Shaping a nanobody against a plasmid stabilization protein

The surface covered by this nanobody was mostly helical, with a neighboring stretch of strand and loop, and it mixed hydrophobic side chains with lysines. It belonged to a plasmid stabilization protein from Thermodesulfobacteriota.

Target sequence: MVFQIIYTERAKKDLDELKADKSKKKILKAIIKSIKFLAQNPKHPSLKTHQYYSIAPVYPGQRVWEAYAQDKTPAAYRVFWCYGPKKNQITIISITPHP

Starting nanobody: EVQLVESGGGLVQPGGSLRLSCAASGFTSTVYIMAWFRQAPGKEREGVSGIIPLIDETYYADSVKGRFTISSDNAKNTVYLQMNSLRPEDTAVYYCARLDNLTLDPLSPENMEYWGKGTLVTVSS

Computed backbone of the complex, before any changes:
Amino acid sequence: MVFQIIYTERAKKDLDELKADKSKKKILKAIIKSIKFLAQNPKHPSLKTHQYYSIAPVYPGQRVWEAYAQDKTPAAYRVFWCYGPKKNQITIISITPHP
Amino acid sequence: EVQLVESGGGLVQPGGSLRLSCAASGFTSTVYIMAWFRQAPGKEREGVSGIIPLIDETYYADSVKGRFTISSDNAKNTVYLQMNSLRPEDTAVYYCARLDNLTLDPLSPENMEYWGKGTLVTVSS
Repeated sequence: MVFQIIYTERAKKDLDELKADKSKKKILKAIIKSIKFLAQNPKHPSLKTHQYYSIAPVYPGQRVWEAYAQDKTPAAYRVFWCYGPKKNQITIISITPHP
Repeated sequence: EVQLVESGGGLVQPGGSLRLSCAASGFTSTVYIMAWFRQAPGKEREGVSGIIPLIDETYYADSVKGRFTISSDNAKNTVYLQMNSLRPEDTAVYYCARLDNLTLDPLSPENMEYWGKGTLVTVSS
């Protein structure tokens, strides 16, 4: 099943900030690659997907997950996401550097 | 309302050039694919070129590689197709299309979610 990707207003702002920073061109490409993997298979091993508790749920009954945009390193950008709102959809909540 | 508007079609001699434009309005998504398709009389609509404007990643059908160049101007929400070394077999109605799912083939017409009305390109002596 291929998921439709939905972006929150925060995720859109995060992407806009990355787009505006020319030094982030490579990481922006890596983030987009991770979102492509996420849409095809959220459990893909390269995403290192795991549950994340410090971000409030966006939809009732949905947990927040964390995926890595690069190798799992302290400097890697994280993609925070959840399933929904529809069954075939994934929502990108935020895209941030290392906490 | 969302809208895609093509322009720049016309009559050109073989070997000539044209630049097509596709202006997008009303869309809210940040991550998307824009693509050009074409349909000659009696033929199926086929993919020509695609771009992910956010990261400037481009795609081309083999038949147009080296002759056509897709580009985007994000400030104007506009995508361009520069067509050089035009041949009579490039004659077609050219359509701008949009897809908000990056995992689907950008050159497959069945994947597109939004379509423009098209602009006619005629390559003839």

Nothing was measured in a laboratory: every structure and outcome came from computational prediction. Each step mutated the best design so far, called the incumbent. Numbering ran sequentially along each chain, without an antibody scheme.

Step 1 made Leu102Gln in the binder's CDR3 loop, and binding was expected to decrease relative to the starting design. The leucine had rested against target Ile32 and Lys36, whereas the glutamine variant could not be placed reliably. A polar amide probably suited this greasy contact poorly, and leucine stayed.

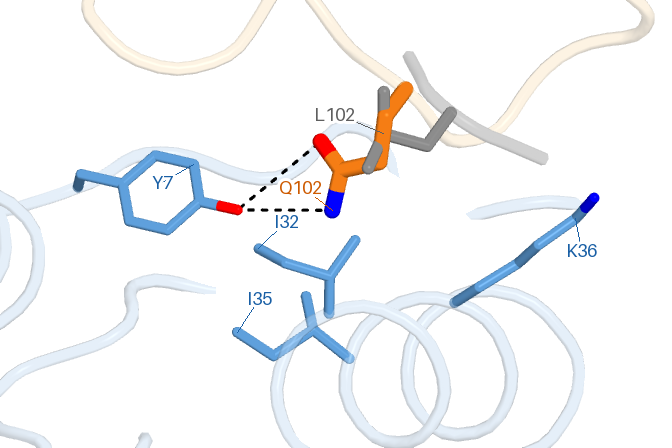
Leu102Gln is shown with the old side chain gray, the new one orange, and target Tyr7, Ile32, Ile35 and Lys36 blue. Throughout, dashed lines are the polar contacts of just the one model drawn; the description keeps to bonds found in a majority of the models.

Step 2 tried Ile55Val in CDR2, and predicted binding moved neither up nor down. Valine, one carbon shorter, retained target Leu28 and Lys29 but lost Ile32, apparently at little cost. The incumbent was unchanged.

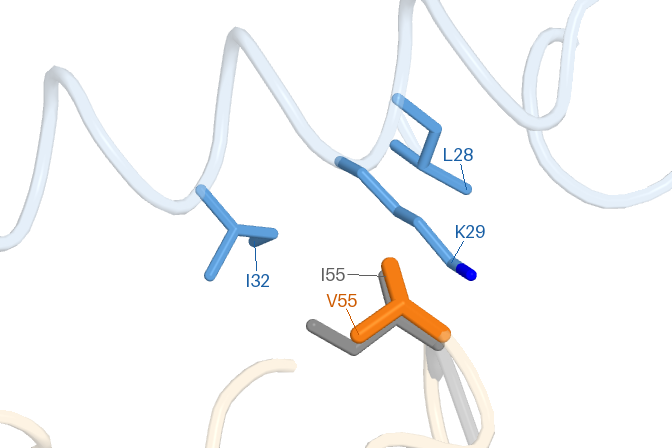
Ile55Val is shown with target Leu28, Lys29 and Ile32.

Step 3 set Leu54Tyr in CDR2 against the incumbent, and the prediction was stronger binding. Tyrosine kept the contacts with target Lys19 and Leu28, although both this position and binder Leu102 lost Ile32. The backbone of binder Thr30 gained a hydrogen bond to target Lys19. An aromatic ring may have offered a better surface for the lysine's long hydrocarbon stem. Tyr54 was carried forward.

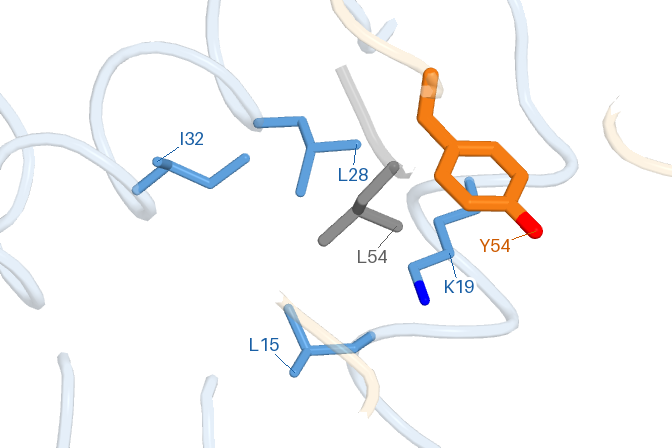
Leu54Tyr is shown with target Leu15, Lys19, Leu28 and Ile32.

Step 4 introduced Val31Arg in CDR1, and affinity was estimated to be far lower than the incumbent's. Valine had been lying against target Leu15 and Ile32, and with arginine no dependable binding arrangement emerged. A long, charged side chain was probably hard to accommodate on this hydrophobic patch. Valine stayed.

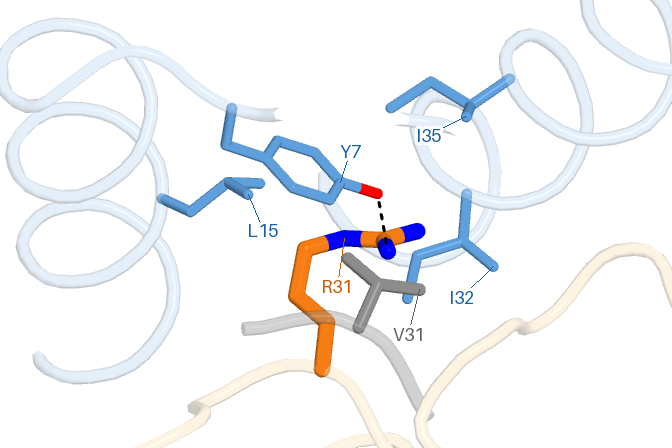
Val31Arg is shown with target Tyr7, Leu15, Ile32 and Ile35.

Step 5 combined Ile55Asp and Tyr59Arg in CDR2, and binding was expected to decrease. Aspartate retained target Ile32 but lost Lys29, forming no salt bridge despite its charge. Binder Tyr59 had only grazed target Lys36, and arginine found no consistent partner. The two effects could not be separated, and both mutations were dropped.

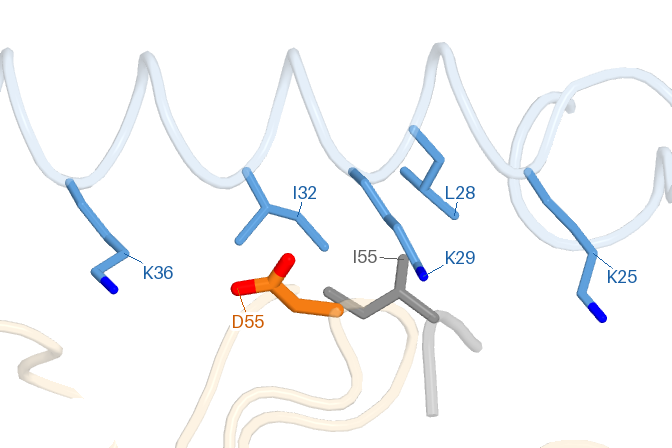
Ile55Asp is shown with target Lys25, Leu28, Lys29, Ile32 and Lys36.

Step 6 paired Thr28His in CDR1 with Thr103Ala in CDR3, and modelled binding moved upward. Histidine settled against target Lys12, which threonine had merely brushed. Alanine kept target Gln40 and added Val2 and Ala39. Nearby, binder Asn101 gained a hydrogen bond to the backbone of target Phe3, and binder Leu104 met Val2. The smaller residue may have let CDR3 sit closer, but neither mutation was tested alone. Both entered the incumbent.

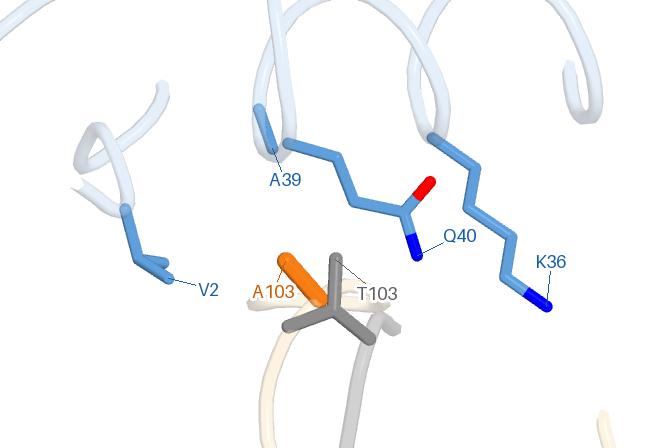
Thr103Ala is shown with target Val2, Lys36, Ala39 and Gln40.

Step 7 compared Leu102Ile with the incumbent, and the prediction was weaker binding. Either isomer touched target Lys36, to which binder Tyr59 now made a hydrogen bond. In CDR1, however, Ser29 lost its hydrogen bonds to target Asp16 and Lys19, and Thr30 left target Tyr7. Branching nearer the backbone may have shifted how the nanobody sat. Leucine was retained.

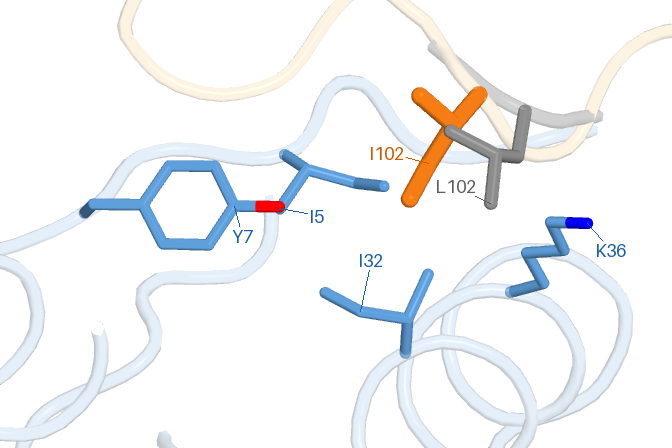
Leu102Ile is shown with target Ile5, Tyr7, Ile32 and Lys36.

Step 8 made Ser29His and Tyr54Arg, and affinity was estimated to be far below the incumbent's. Serine had hydrogen-bonded to target Asp16 and Lys19, and tyrosine had covered Lys19 and Leu28. The variant had no trustworthy placement. Repulsion between arginine and Lys19 was plausible, although histidine could also have contributed. Neither was kept.

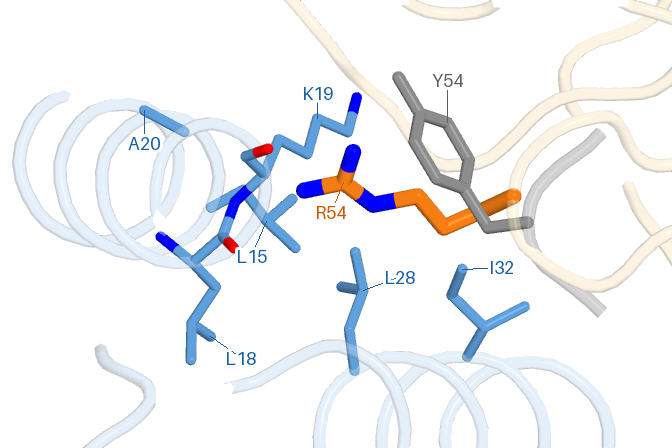
Tyr54Arg, with the variant overlaid on the earlier design's pose, is shown near target Leu15, Lys19, Leu28 and Ile32.

Step 9 tried Ser29Asn, and binding was expected to stay level with the incumbent. Asparagine kept a hydrogen bond to target Asp16 and also leaned against it, perhaps offsetting the lost bond to Lys19. Serine remained.

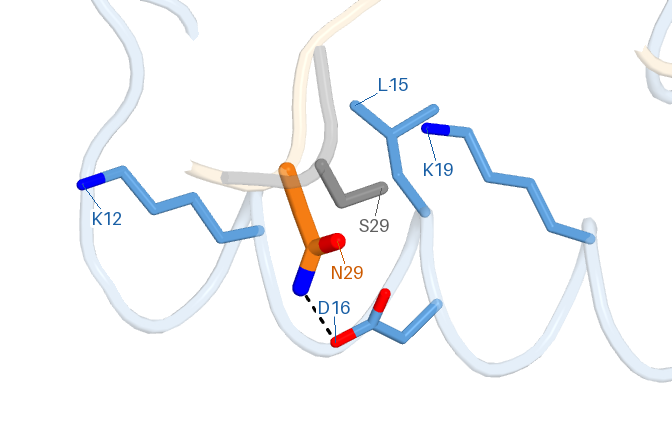
Ser29Asn is shown with target Lys12, Leu15, Asp16 and Lys19.

Step 10 joined Ile55Leu with Ala103Ser, and computed binding moved downward. Leucine added target Lys33 to Lys29 and Ile32. Serine hydrogen-bonded to the target backbone at Lys36 and Gln40 but gave up Val2. In CDR1, Ser29 lost its hydrogen bonds, Thr30 traded target Tyr7 for Leu28, and Val31 picked up Tyr7. The new contacts apparently did not repay the losses, though neither mutation could be blamed alone. Both were discarded.

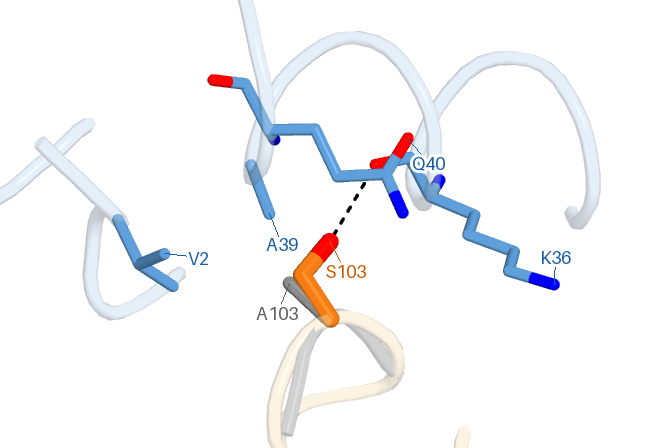
Ala103Ser is shown with target Val2, Lys36, Ala39 and Gln40.

Step 11 set Thr30Pro in CDR1 against the incumbent, and predicted binding was stronger. Proline preserved the contact with target Tyr7 and the backbone hydrogen bond to Lys19, while also reaching Lys12 and Leu15. Binder Val31 gained Tyr7, binder Ile55 took over target Leu28 from Tyr54, and binder Ser29 lost its hydrogen bonds. The ring's broader nonpolar contact, and perhaps a stiffer loop, seemed to outweigh that loss. Pro30 was carried forward.

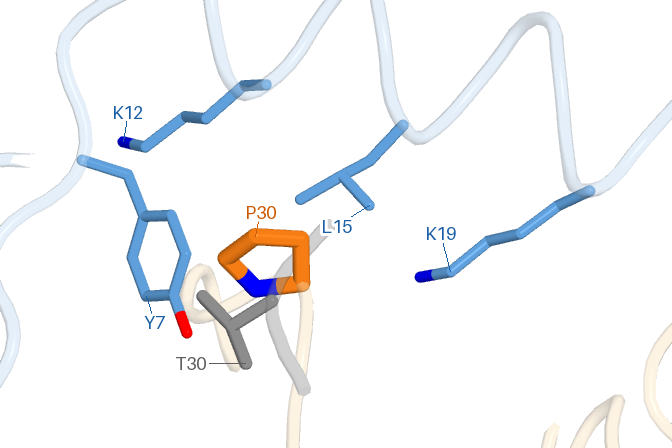
Thr30Pro is shown with target Tyr7, Lys12, Leu15 and Lys19.

Step 12 introduced Val31Phe, and estimated affinity was far lower than the incumbent's. Valine had touched target Tyr7 and Ile32. Phenylalanine added Leu15, Lys19, Leu28 and Ile35, and binder Glu57 gained a salt bridge to target Lys36. These gains did not explain the result. Taken with the arginine variant, it suggested a site with little room, where extra contacts could mean crowding. Valine stayed.

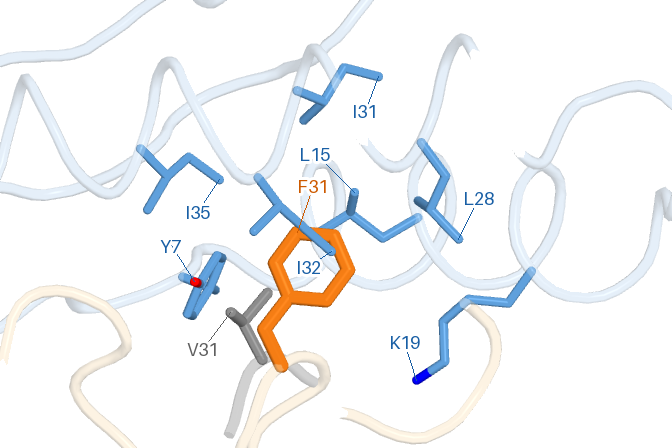
Val31Phe is shown with target Tyr7, Leu15, Lys19, Leu28, Ile32 and Ile35.

Step 13 made the reversion Tyr54Leu, and binding was expected to decrease. Leucine reached target Leu28 and Ile32 as well as Lys19, the tyrosine's partner. However, binder Pro30 lost its backbone hydrogen bond to Lys19, and binder Asp56 lost a salt bridge to target Lys25. As in step 3, the backbone bond went together with tyrosine, suggesting that the ring helped position Lys19. Tyrosine was retained.

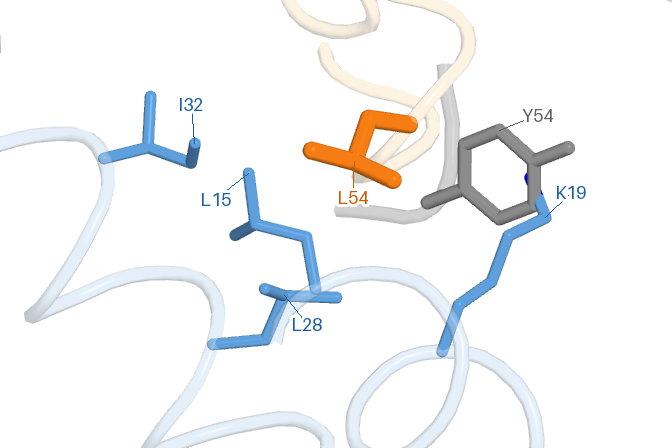
Tyr54Leu is shown with target Leu15, Lys19, Leu28 and Ile32.

Step 14 tried Tyr54Trp, and modelled binding moved neither up nor down. Tryptophan lay against target Lys19 as tyrosine had, implying that an aromatic face mattered more than the hydroxyl. The incumbent stood.

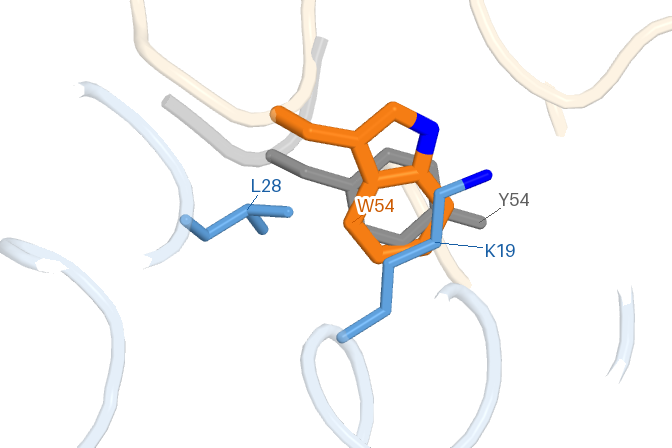
Tyr54Trp is shown with target Lys19 and Leu28.

Step 15 compared Pro30Met plus Tyr54Arg with the incumbent, and the prediction was far weaker binding. The pair removed the proline lying on target Tyr7, Lys12 and Leu15 and the ring lying on Lys19, and the resulting complex was too uncertain to read. Arginine was again suspect, but again had not been tested alone. Both mutations were dropped.

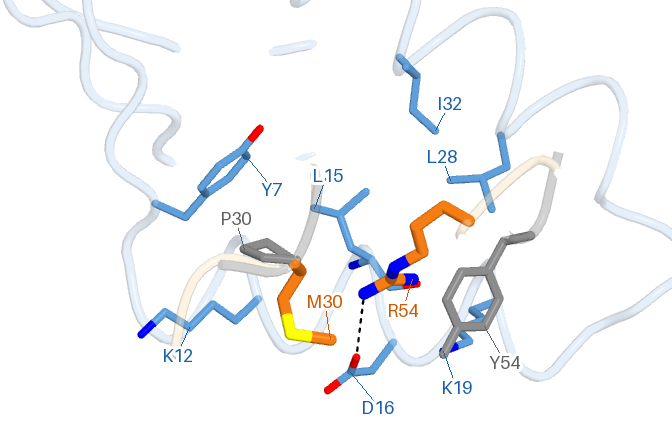
Tyr54Arg and Pro30Met are shown with target Tyr7, Lys12, Leu15, Lys19 and Leu28.

Step 16 combined Ile55Thr and Tyr59His, and affinity was estimated to be higher than the incumbent's. Threonine kept target Lys29 and Ile32, while Leu28 passed back to binder Tyr54. Binder Asp56 switched its salt bridge from target Lys25 to Lys29, and binder Glu57 gained one with Lys36. Neither residue at binder position 59 held a lasting target contact. CDR2 may have settled with its acidic side chains better placed, but the credit belonged to the pair, and both were kept.

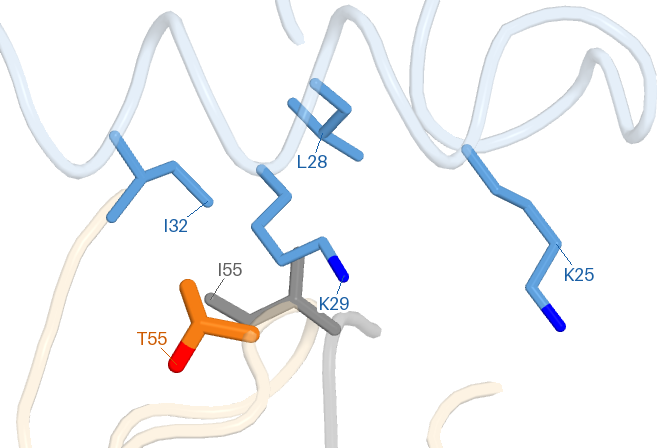
Ile55Thr is shown with target Lys25, Leu28, Lys29 and Ile32.

The best design overall carried Thr28His, Thr30Pro, Leu54Tyr, Ile55Thr, Tyr59His and Thr103Ala. It was predicted to bind far better than the starting nanobody, and its interface was modelled with confidence.

Final nanobody: EVQLVESGGGLVQPGGSLRLSCAASGFHSPVYIMAWFRQAPGKEREGVSGIIPYTDETHYADSVKGRFTISSDNAKNTVYLQMNSLRPEDTAVYYCARLDNLALDPLSPENMEYWGKGTLVTVSS

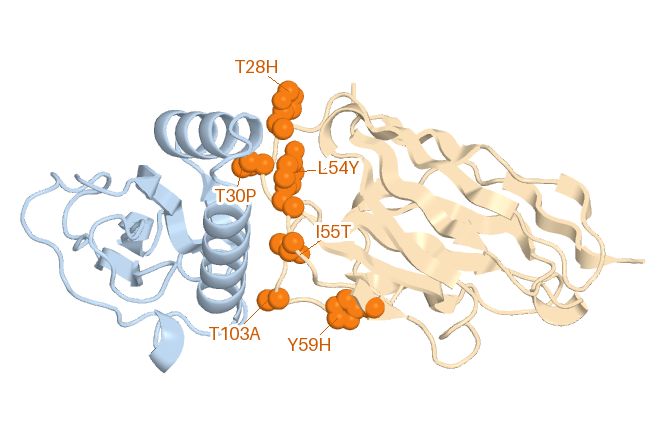
The final complex is shown with the target pale blue, the binder pale orange, and side chains that differ from the start as orange spheres.

The predictions favored compact nonpolar residues in CDR1, with Pro30 and Val31 covering target Tyr7, Lys12, Leu15 and Ile32. In CDR2 they favored tyrosine or tryptophan at 54 against target Lys19, and Thr55 together with His59, in an arrangement where Asp56 and Glu57 paired with target Lys29 and Lys36. In CDR3 they favored leucine at 102 against Lys36 and a small alanine at 103, which had arrived together with His28. Binder Asn101 and Leu104 held the target's N-terminal segment.

The clearest thing to avoid, by these predictions, was bulk at binder position 31. Glutamine or isoleucine at 102 and leucine at 54 were also disfavored, as were the combinations containing Arg54, Asp55 or Ser103. On this surface, the fit of a side chain appeared to matter more than how much of the target it touched.